Engineer: Let's start with the two sequences. The target is an archaeal NUDIX hydrolase, possibly one domain of the full protein: MDGKLVEVVDRTDRVVGTAPRSEVHEMGALHRAVHVWVFNREAKLFLQKRLPDKPLYPNLWESSVGKQVELNESYEEAALRGLKEELNLSFSAGLLPIKFGKTDFGDGRNRELITLFTVVHDGRIKIHTEKMAEGQFFGLYDVRELVKENKVTPSFRALFKWWGREKK
The binder is a 76-residue minibinder, and this starting design is the first baseline: DSDDDDDDDDEELMENFIDFMGSMLEAMEKFFGKNGSNKKVLKKLQELLKKAEKADIKDFEKVLKEFLDVIGKASK

In silico complex, binder last:
Amino acid sequence: MDGKLVEVVDRTDRVVGTAPRSEVHEMGALHRAVHVWVFNREAKLFLQKRLPDKPLYPNLWESSVGKQVELNESYEEAALRGLKEELNLSFSAGLLPIKFGKTDFGDGRNRELITLFTVVHDGRIKIHTEKMAEGQFFGLYDVRELVKENKVTPSFRALFKWWGREKK
Amino acid sequence: DSDDDDDDDDEELMENFIDFMGSMLEAMEKFFGKNGSNKKVLKKLQELLKKAEKADIKDFEKVLKEFLDVIGKASK
Repeated sequence: MDGKLVEVVDRTDRVVGTAPRSEVHEMGALHRAVHVWVFNREAKLFLQKRLPDKPLYPNLWESSVGKQVELNESYEEAALRGLKEELNLSFSAGLLPIKFGKTDFGDGRNRELITLFTVVHDGRIKIHTEKMAEGQFFGLYDVRELVKENKVTPSFRALFKWWGREKK
Repeated sequence: DSDDDDDDDDEELMENFIDFMGSMLEAMEKFFGKNGSNKKVLKKLQELLKKAEKADIKDFEKVLKEFLDVIGKASK
């Protein structure tokens, strides 16, 4: 029970209601989310590995940041909040979140309208070991291997596939 | 090289990164346009984007790394 509210939306990103964050998956309601992909100057993507005791997708790799967008919060604000909360990265001269695009994702009752942001950060990321088991920069061919080997969460797989498909 | 059906996947990944580089350059143009101070950086990024568009798969990663390096240094 976290007390936070999220907006329920339709596929055109219009708000149709609100729900507690803790209940939105049980309701099967489409809600706003952000993912942030953090790249370093060697073109490697930072992934976080879920803790082994997570009820969903333990030990799988996922986006650098994943956050539900909260009530009265923009996609951009949620991206910056997620960078701070999950990776202890603040907007500074070195962080410039760039909106890549928006897509929907569904996996059973988890239904998200995802906005993907990217940032460049060079240097170590100090992880919160109580929140994630590991954090590591992967070269993109290594990321593709993780996907092929089913070592990533379903949302990351879908996002990576969508990202690779939209190139015209 | 026994399972190399993924040449098309490599080129799709490469082209997707070219779009990403374009989006990053556009954001940097807006950022530096407010400051007016880093036209040399923008020119370099534009040259690297053009180079990436013409690169084969073997050279692409090197160009992308250079592009991200320029952004990282300019963002300090």

Analyst: One caution before the chemistry: nobody has measured binding here, and both the structures and the effects of each mutation are computed by a structure prediction model.

Engineer: What does the site look like?

Analyst: It is a mostly greasy surface with charges around it. The target offers L140, Y141, F160 and W163 from helices, F39, I98, F100, T118 and V120 from strands, and L95 and L96 from a loop. Charged neighbors include the target's R41, E42, R144, K148 and K167.

The binder meets it with helix 1 and helix 3. On helix 1, L13, F17 and F20 pack into the greasy part, while D6 and D10 form salt bridges with the target's K148 and R144. On helix 3, L64 and L68 pack on the target's A43, and K65 and D69 sit by its E42 and R41.

Engineer: Take K65 on helix 3, which packs on the target's E42. What happens with K to L at position 65?

Analyst: This variant underperforms the baseline in silico, so K65 stays. The lysine lies against an acidic target residue; the leucine has no confidently predicted placement, so its contacts can't be read. A likely reason is charge: lysine can complement E42, and leucine cannot.

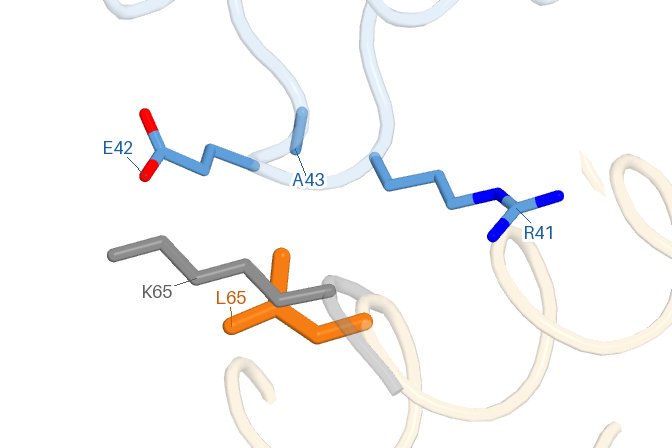
K65L in close-up, with the old side chain in gray, the new one in orange and the target's R41, E42 and A43 in blue. Dashes in these pictures mark polar contacts in a single prediction; the discussion ignores those that don't recur across predictions.

Engineer: On helix 1, S23 only grazes the target's I98. Does S to W at position 23 use that space better?

Analyst: The prediction hardly moves, and the baseline is kept. W23 does pack on the target's F100, one aromatic against another. Elsewhere, though, the binder's L13 loses its packing on W163 and N16 loses G164. The gain and the losses may simply offset each other.

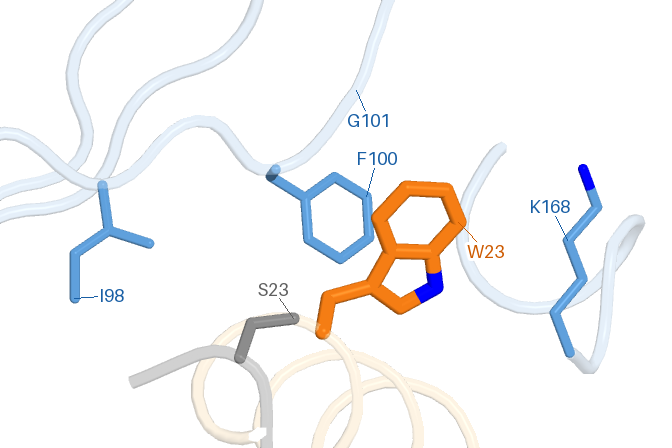
S23W in close-up, with the target's I98, F100, G101 and K168.

Engineer: N16, also on helix 1, hydrogen-bonds through its side chain to the backbone of the target's W163, and packs on W163 and G164. What does N to D at position 16 do?

Analyst: It comes out level with the baseline, which carries on unchanged. D16 gives up the hydrogen bond and the W163 packing, keeps G164, and gains a salt bridge with the target's R165. L13 also loses W163. Perhaps the new charge pair makes up for what is lost.

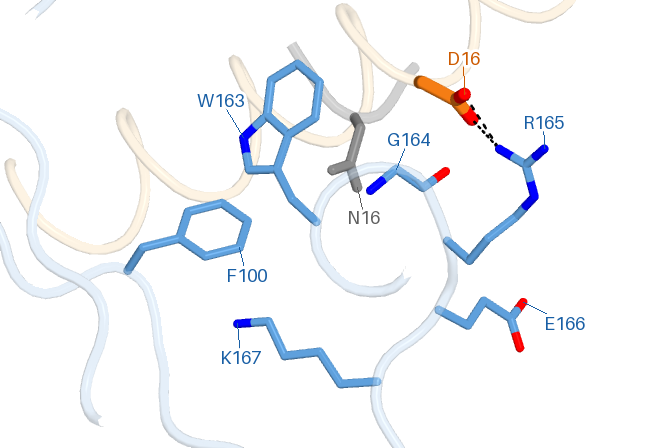
N16D in close-up, with the target's F100, W163, G164, R165, E166 and K167.

Engineer: D10 both packs on the target's Y141 and forms a salt bridge with its R144. How much does the charge matter if we go D to Q at position 10?

Analyst: Very little, by this prediction: the variant matches the baseline and does not replace it. Q10 is neutral, so the salt bridge goes, but the packing on Y141 remains. That packing may be the more useful half of the contact.

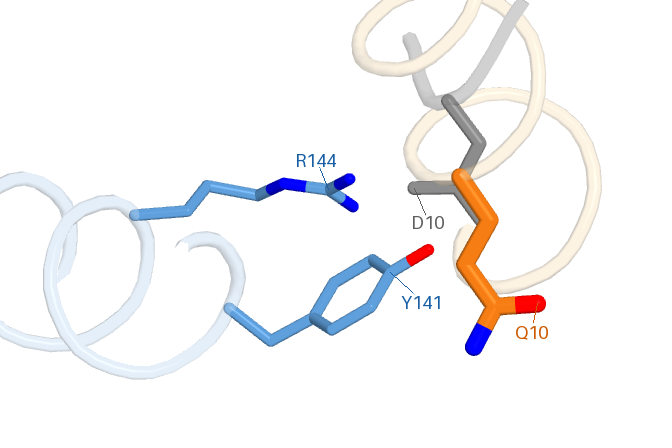
D10Q in close-up, with the target's Y141 and R144.

Engineer: Next, four mutations together: E to A at position 15, F to Q at 17, D to S at 69 and S to L at 75. F17 packs on the target's F39, L140 and W163, D69 pairs with R41, and E15 and S75 lie near K167 and A93. How does that variant do?

Analyst: It is a poorer predicted binder, and the baseline stands. None of the four new side chains has a confident placement, so the model gives no reliable new contacts. Putting polar glutamine where phenylalanine met a greasy patch is a plausible cause, but the four changes can't be separated here.

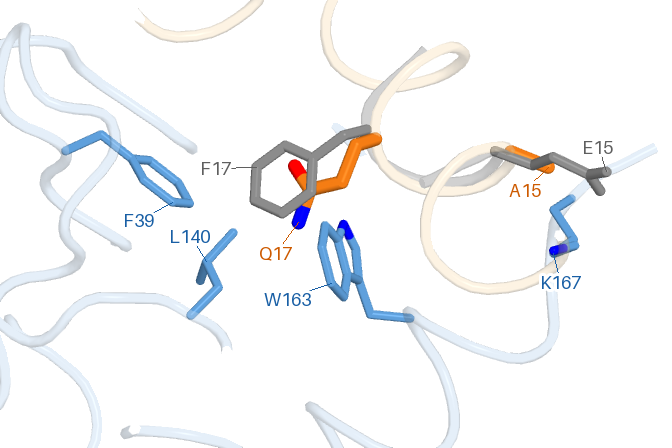
F17Q and E15A in close-up, the variant laid onto the earlier design's pose, with the target's F39, L140, W163 and K167.

Engineer: K76, at the binder's C-terminal end, sits near the target's R41, positive beside positive. Does K to E at position 76 help?

Analyst: No real change is predicted, so the baseline keeps its lysine. The contact itself looks better, since E76 forms a salt bridge with R41 where there was a like-charge clash. A pair at the very end of the chain may be too loosely held to count for much.

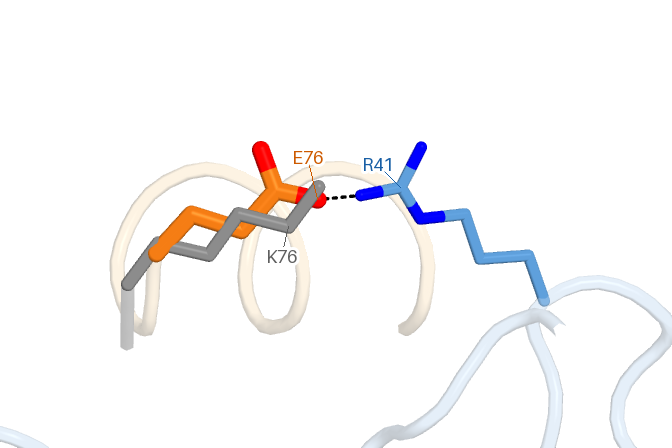
K76E in close-up, the old binder laid onto the new pose, with the target's R41.

Engineer: Another set of four: D to M at position 10, N to W at 16, S to N at 23 and S to G at 75. Two of those put larger greasy side chains on helix 1. What is the result?

Analyst: This combination is predicted to diminish binding, and the baseline is retained. The D10 and N16 contacts described earlier are no longer confidently placed, nor are the slight ones from S23 and S75. One possibility is that tryptophan is too bulky for the spot asparagine fills, but no single mutation can be blamed.

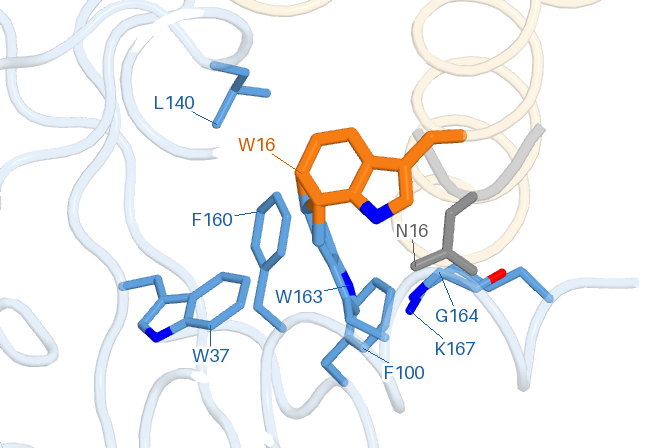
N16W in close-up, with the target's W37, F100, L140, F160, W163, G164 and K167.

Engineer: Now D to N at position 6, E to K at 15, F to Y at 17 and D to E at 69. The first removes a charge, the second reverses one, and the other two are close relatives of the originals. Where does that land?

Analyst: Level with the baseline, which therefore stays. N6 loses the salt bridge with the target's K148, and K15 and E69 hold no steady contact. Y17 keeps L140 but not F39 or W163, and L13 loses W163 too. So much lost contact for so little effect is not explained by the contacts alone.

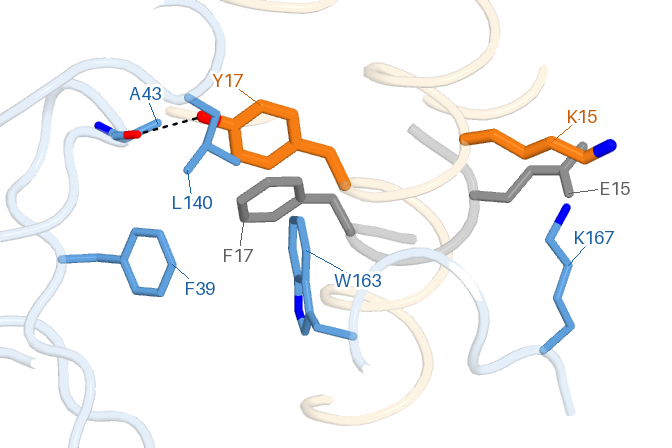
F17Y and E15K in close-up, with the target's F39, A43, L140, W163 and K167.

Engineer: Let's isolate D69, which packs on the target's R41 and forms a salt bridge with it. What does D to S at position 69 do alone?

Analyst: It outperforms the baseline in silico, and S69 is carried forward. The smaller, uncharged serine still packs on R41 but gives up the salt bridge. The contacts don't explain why that is an improvement; they suggest only that the charge isn't needed.

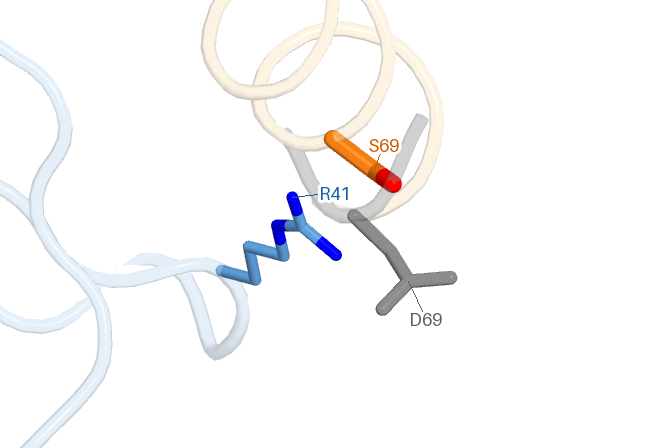
D69S in close-up, with the target's R41.

Engineer: With S69 in the baseline, look one turn along helix 3. G72 has no side chain and only grazes the target's V120. What about G to Y at position 72?

Analyst: This variant is predicted to boost binding by a wide margin, and it becomes the new baseline. Y72 packs on the target's R41, V120, H121 and D122, where glycine offered almost nothing. Tyrosine probably suits this mixed patch because its ring can cover greasy V120 while its hydroxyl tolerates polar neighbors.

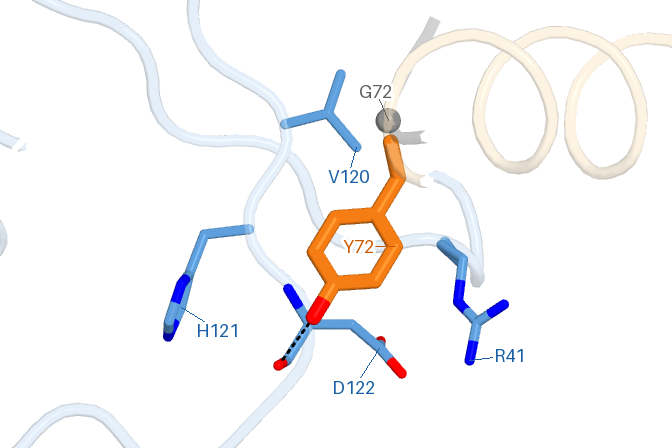
G72Y in close-up, with the target's R41, V120, H121 and D122.

Engineer: From that baseline, four mutations: F to I at position 31, L to Q at 64, K to D at 65 and Y to T at 72. F31 packs on the target's G94 and L95, L64 on A43, and K65 now has a salt bridge with E42. What happens?

Analyst: The variant falls far below the baseline, which is kept. None of the four replacements is confidently placed. Several losses could contribute: D65 sets negative against negative at E42, Q64 is polar beside A43, and T72 is much smaller than tyrosine. Their shares can't be told apart.

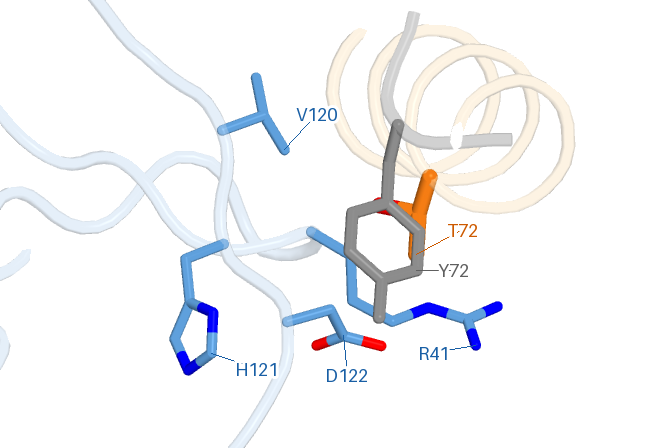
Y72T in close-up, with the target's R41, V120, H121 and D122.

Engineer: The baseline has changed since N16 was tested, and its side chain now packs on W163 and G164 without the hydrogen bond. Does N to D at position 16 behave differently?

Analyst: Yes, it is now a poorer predicted binder, so N16 remains. D16 still packs on both target residues, and the binder's D19 even gains a salt bridge with the target's K167. Nothing in those contacts accounts for the drop.

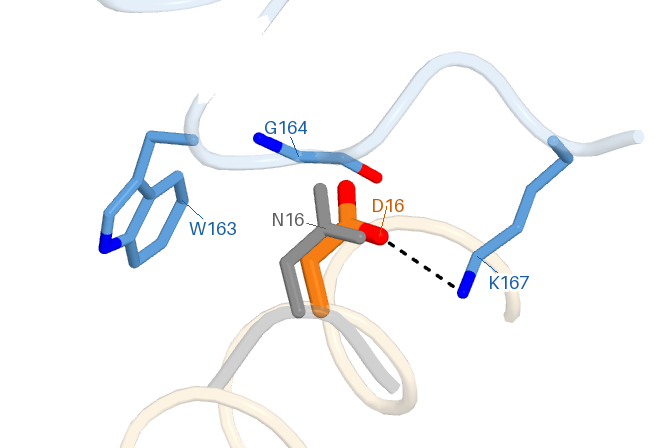
N16D in close-up, in the later baseline, with the target's W163, G164 and K167.

Engineer: I57 on helix 3 just reaches the target's Y141. Does I to L at position 57 matter?

Analyst: The two are predicted to be equivalent, and the baseline keeps isoleucine. L57 grazes Y141 just as I57 does, though D19 loses its packing on K167. The swap trades one greasy side chain for another of the same size at the interface's edge, so a small effect is unsurprising.

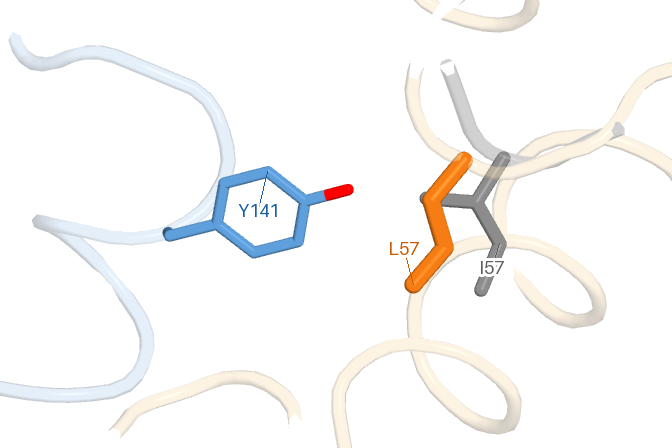
I57L in close-up, with the target's Y141.

Engineer: M24 on helix 1 lightly touches the target's I98, T118 and V120. Would an aromatic ring, M to F at position 24, grip better?

Analyst: Its own contacts firm up, yet the variant underperforms and M24 stays. F24 packs on I98 and T118, but the binder's L68, on helix 3, loses its packing on V120. The stiffer ring may fit less easily than flexible methionine between its neighbors.

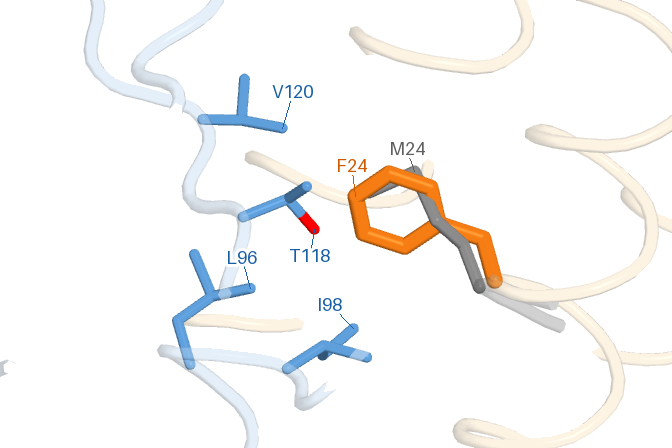
M24F in close-up, with the target's L96, I98, T118 and V120.

Engineer: Four more: L to F at position 13, F to Y at 31, L to Y at 64 and Y to L at 72. L13 packs on the target's L140 and Y141. All the replacements are large; is size enough?

Analyst: Apparently not: predicted binding drops sharply, and the baseline holds. No replacement has a confident placement. Bulkier rings at 13 and 64 may not fit where leucine does, and L72 lacks tyrosine's ring and hydroxyl, but the variant doesn't show which change matters most.

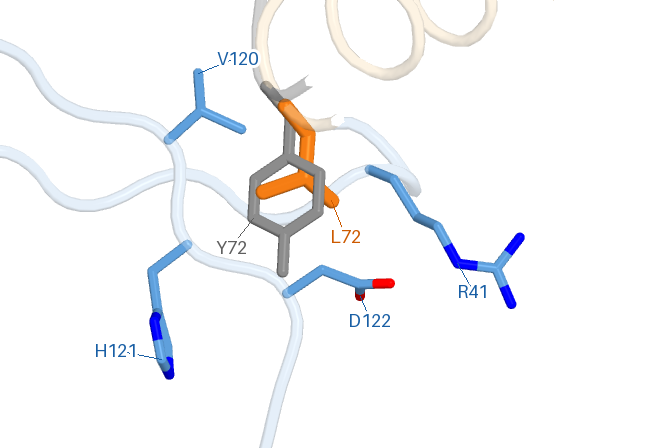
Y72L in close-up, with the target's R41, V120, H121 and D122.

Engineer: And D to Q at position 6, D to E at 9, F to M at 17 and A to Y at 27, all on helix 1? D6 has no steady contact in this baseline, D9 bonds with R144 and K148, F17 packs on F39 and L140, and A27 grazes I98.

Analyst: Together they make a better predicted binder, and all four are carried forward. Y27 packs on the target's L95, I98 and K99, a clear gain over alanine. M17 trades F39 for Y141 while keeping L140. E9 retains both the backbone hydrogen bond to R144 and the salt bridge with K148, and Q6 only grazes R144. The added surface at Y27 is a reasonable explanation, though not an isolated one.

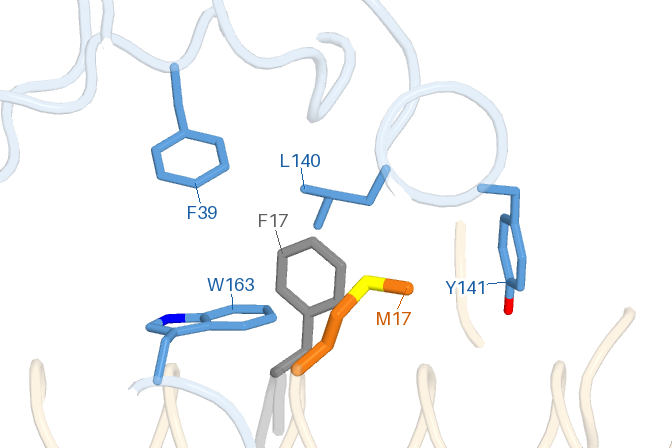
F17M in close-up, with the target's F39, L140, Y141 and W163.

Engineer: So which design finishes as the best?

Analyst: That last variant, which is predicted to be far better than the starting design and has a confidently modelled interface. It differs by D6Q, D9E, F17M, A27Y, D69S and G72Y: DSDDDQDDEDEELMENMIDFMGSMLEYMEKFFGKNGSNKKVLKKLQELLKKAEKADIKDFEKVLKEFLSVIYKASK

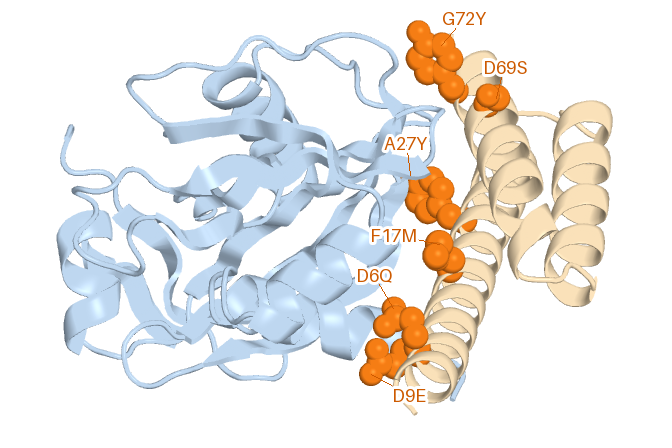
The whole final complex, with the target in pale blue, the binder in pale orange and the side chains that differ from the start as orange spheres.

Engineer: What does this target want from a binder, then?

Analyst: The predictions favor a greasy face on helix 1. L13, position 17 and F20 cover the target's L140, Y141, F39 and W163, while M24, Y27, M28 and F31 continue toward L95 and I98. Position 17 accepts phenylalanine or methionine, and tyrosine in a neutral combination; glutamine appears only in a weaker one. At 24, methionine is favored over phenylalanine.

On helix 3, the clearest lesson is tyrosine at 72, against R41, V120, H121 and D122. Threonine and leucine there appear only in variants that fall far behind, alongside other changes. K65 should stay positive to face E42, with leucine at 64 and 68 against A43.

Engineer: And the charges and polar residues?

Analyst: Judge them one by one. The salt bridges from D10 and D69 look dispensable, and serine at 69 is favored. Keep asparagine at 16, since aspartate is neutral at first and worse later. Avoid assuming that a new salt bridge or a bigger side chain will help: K76E and S23W both gain contacts without a predicted benefit.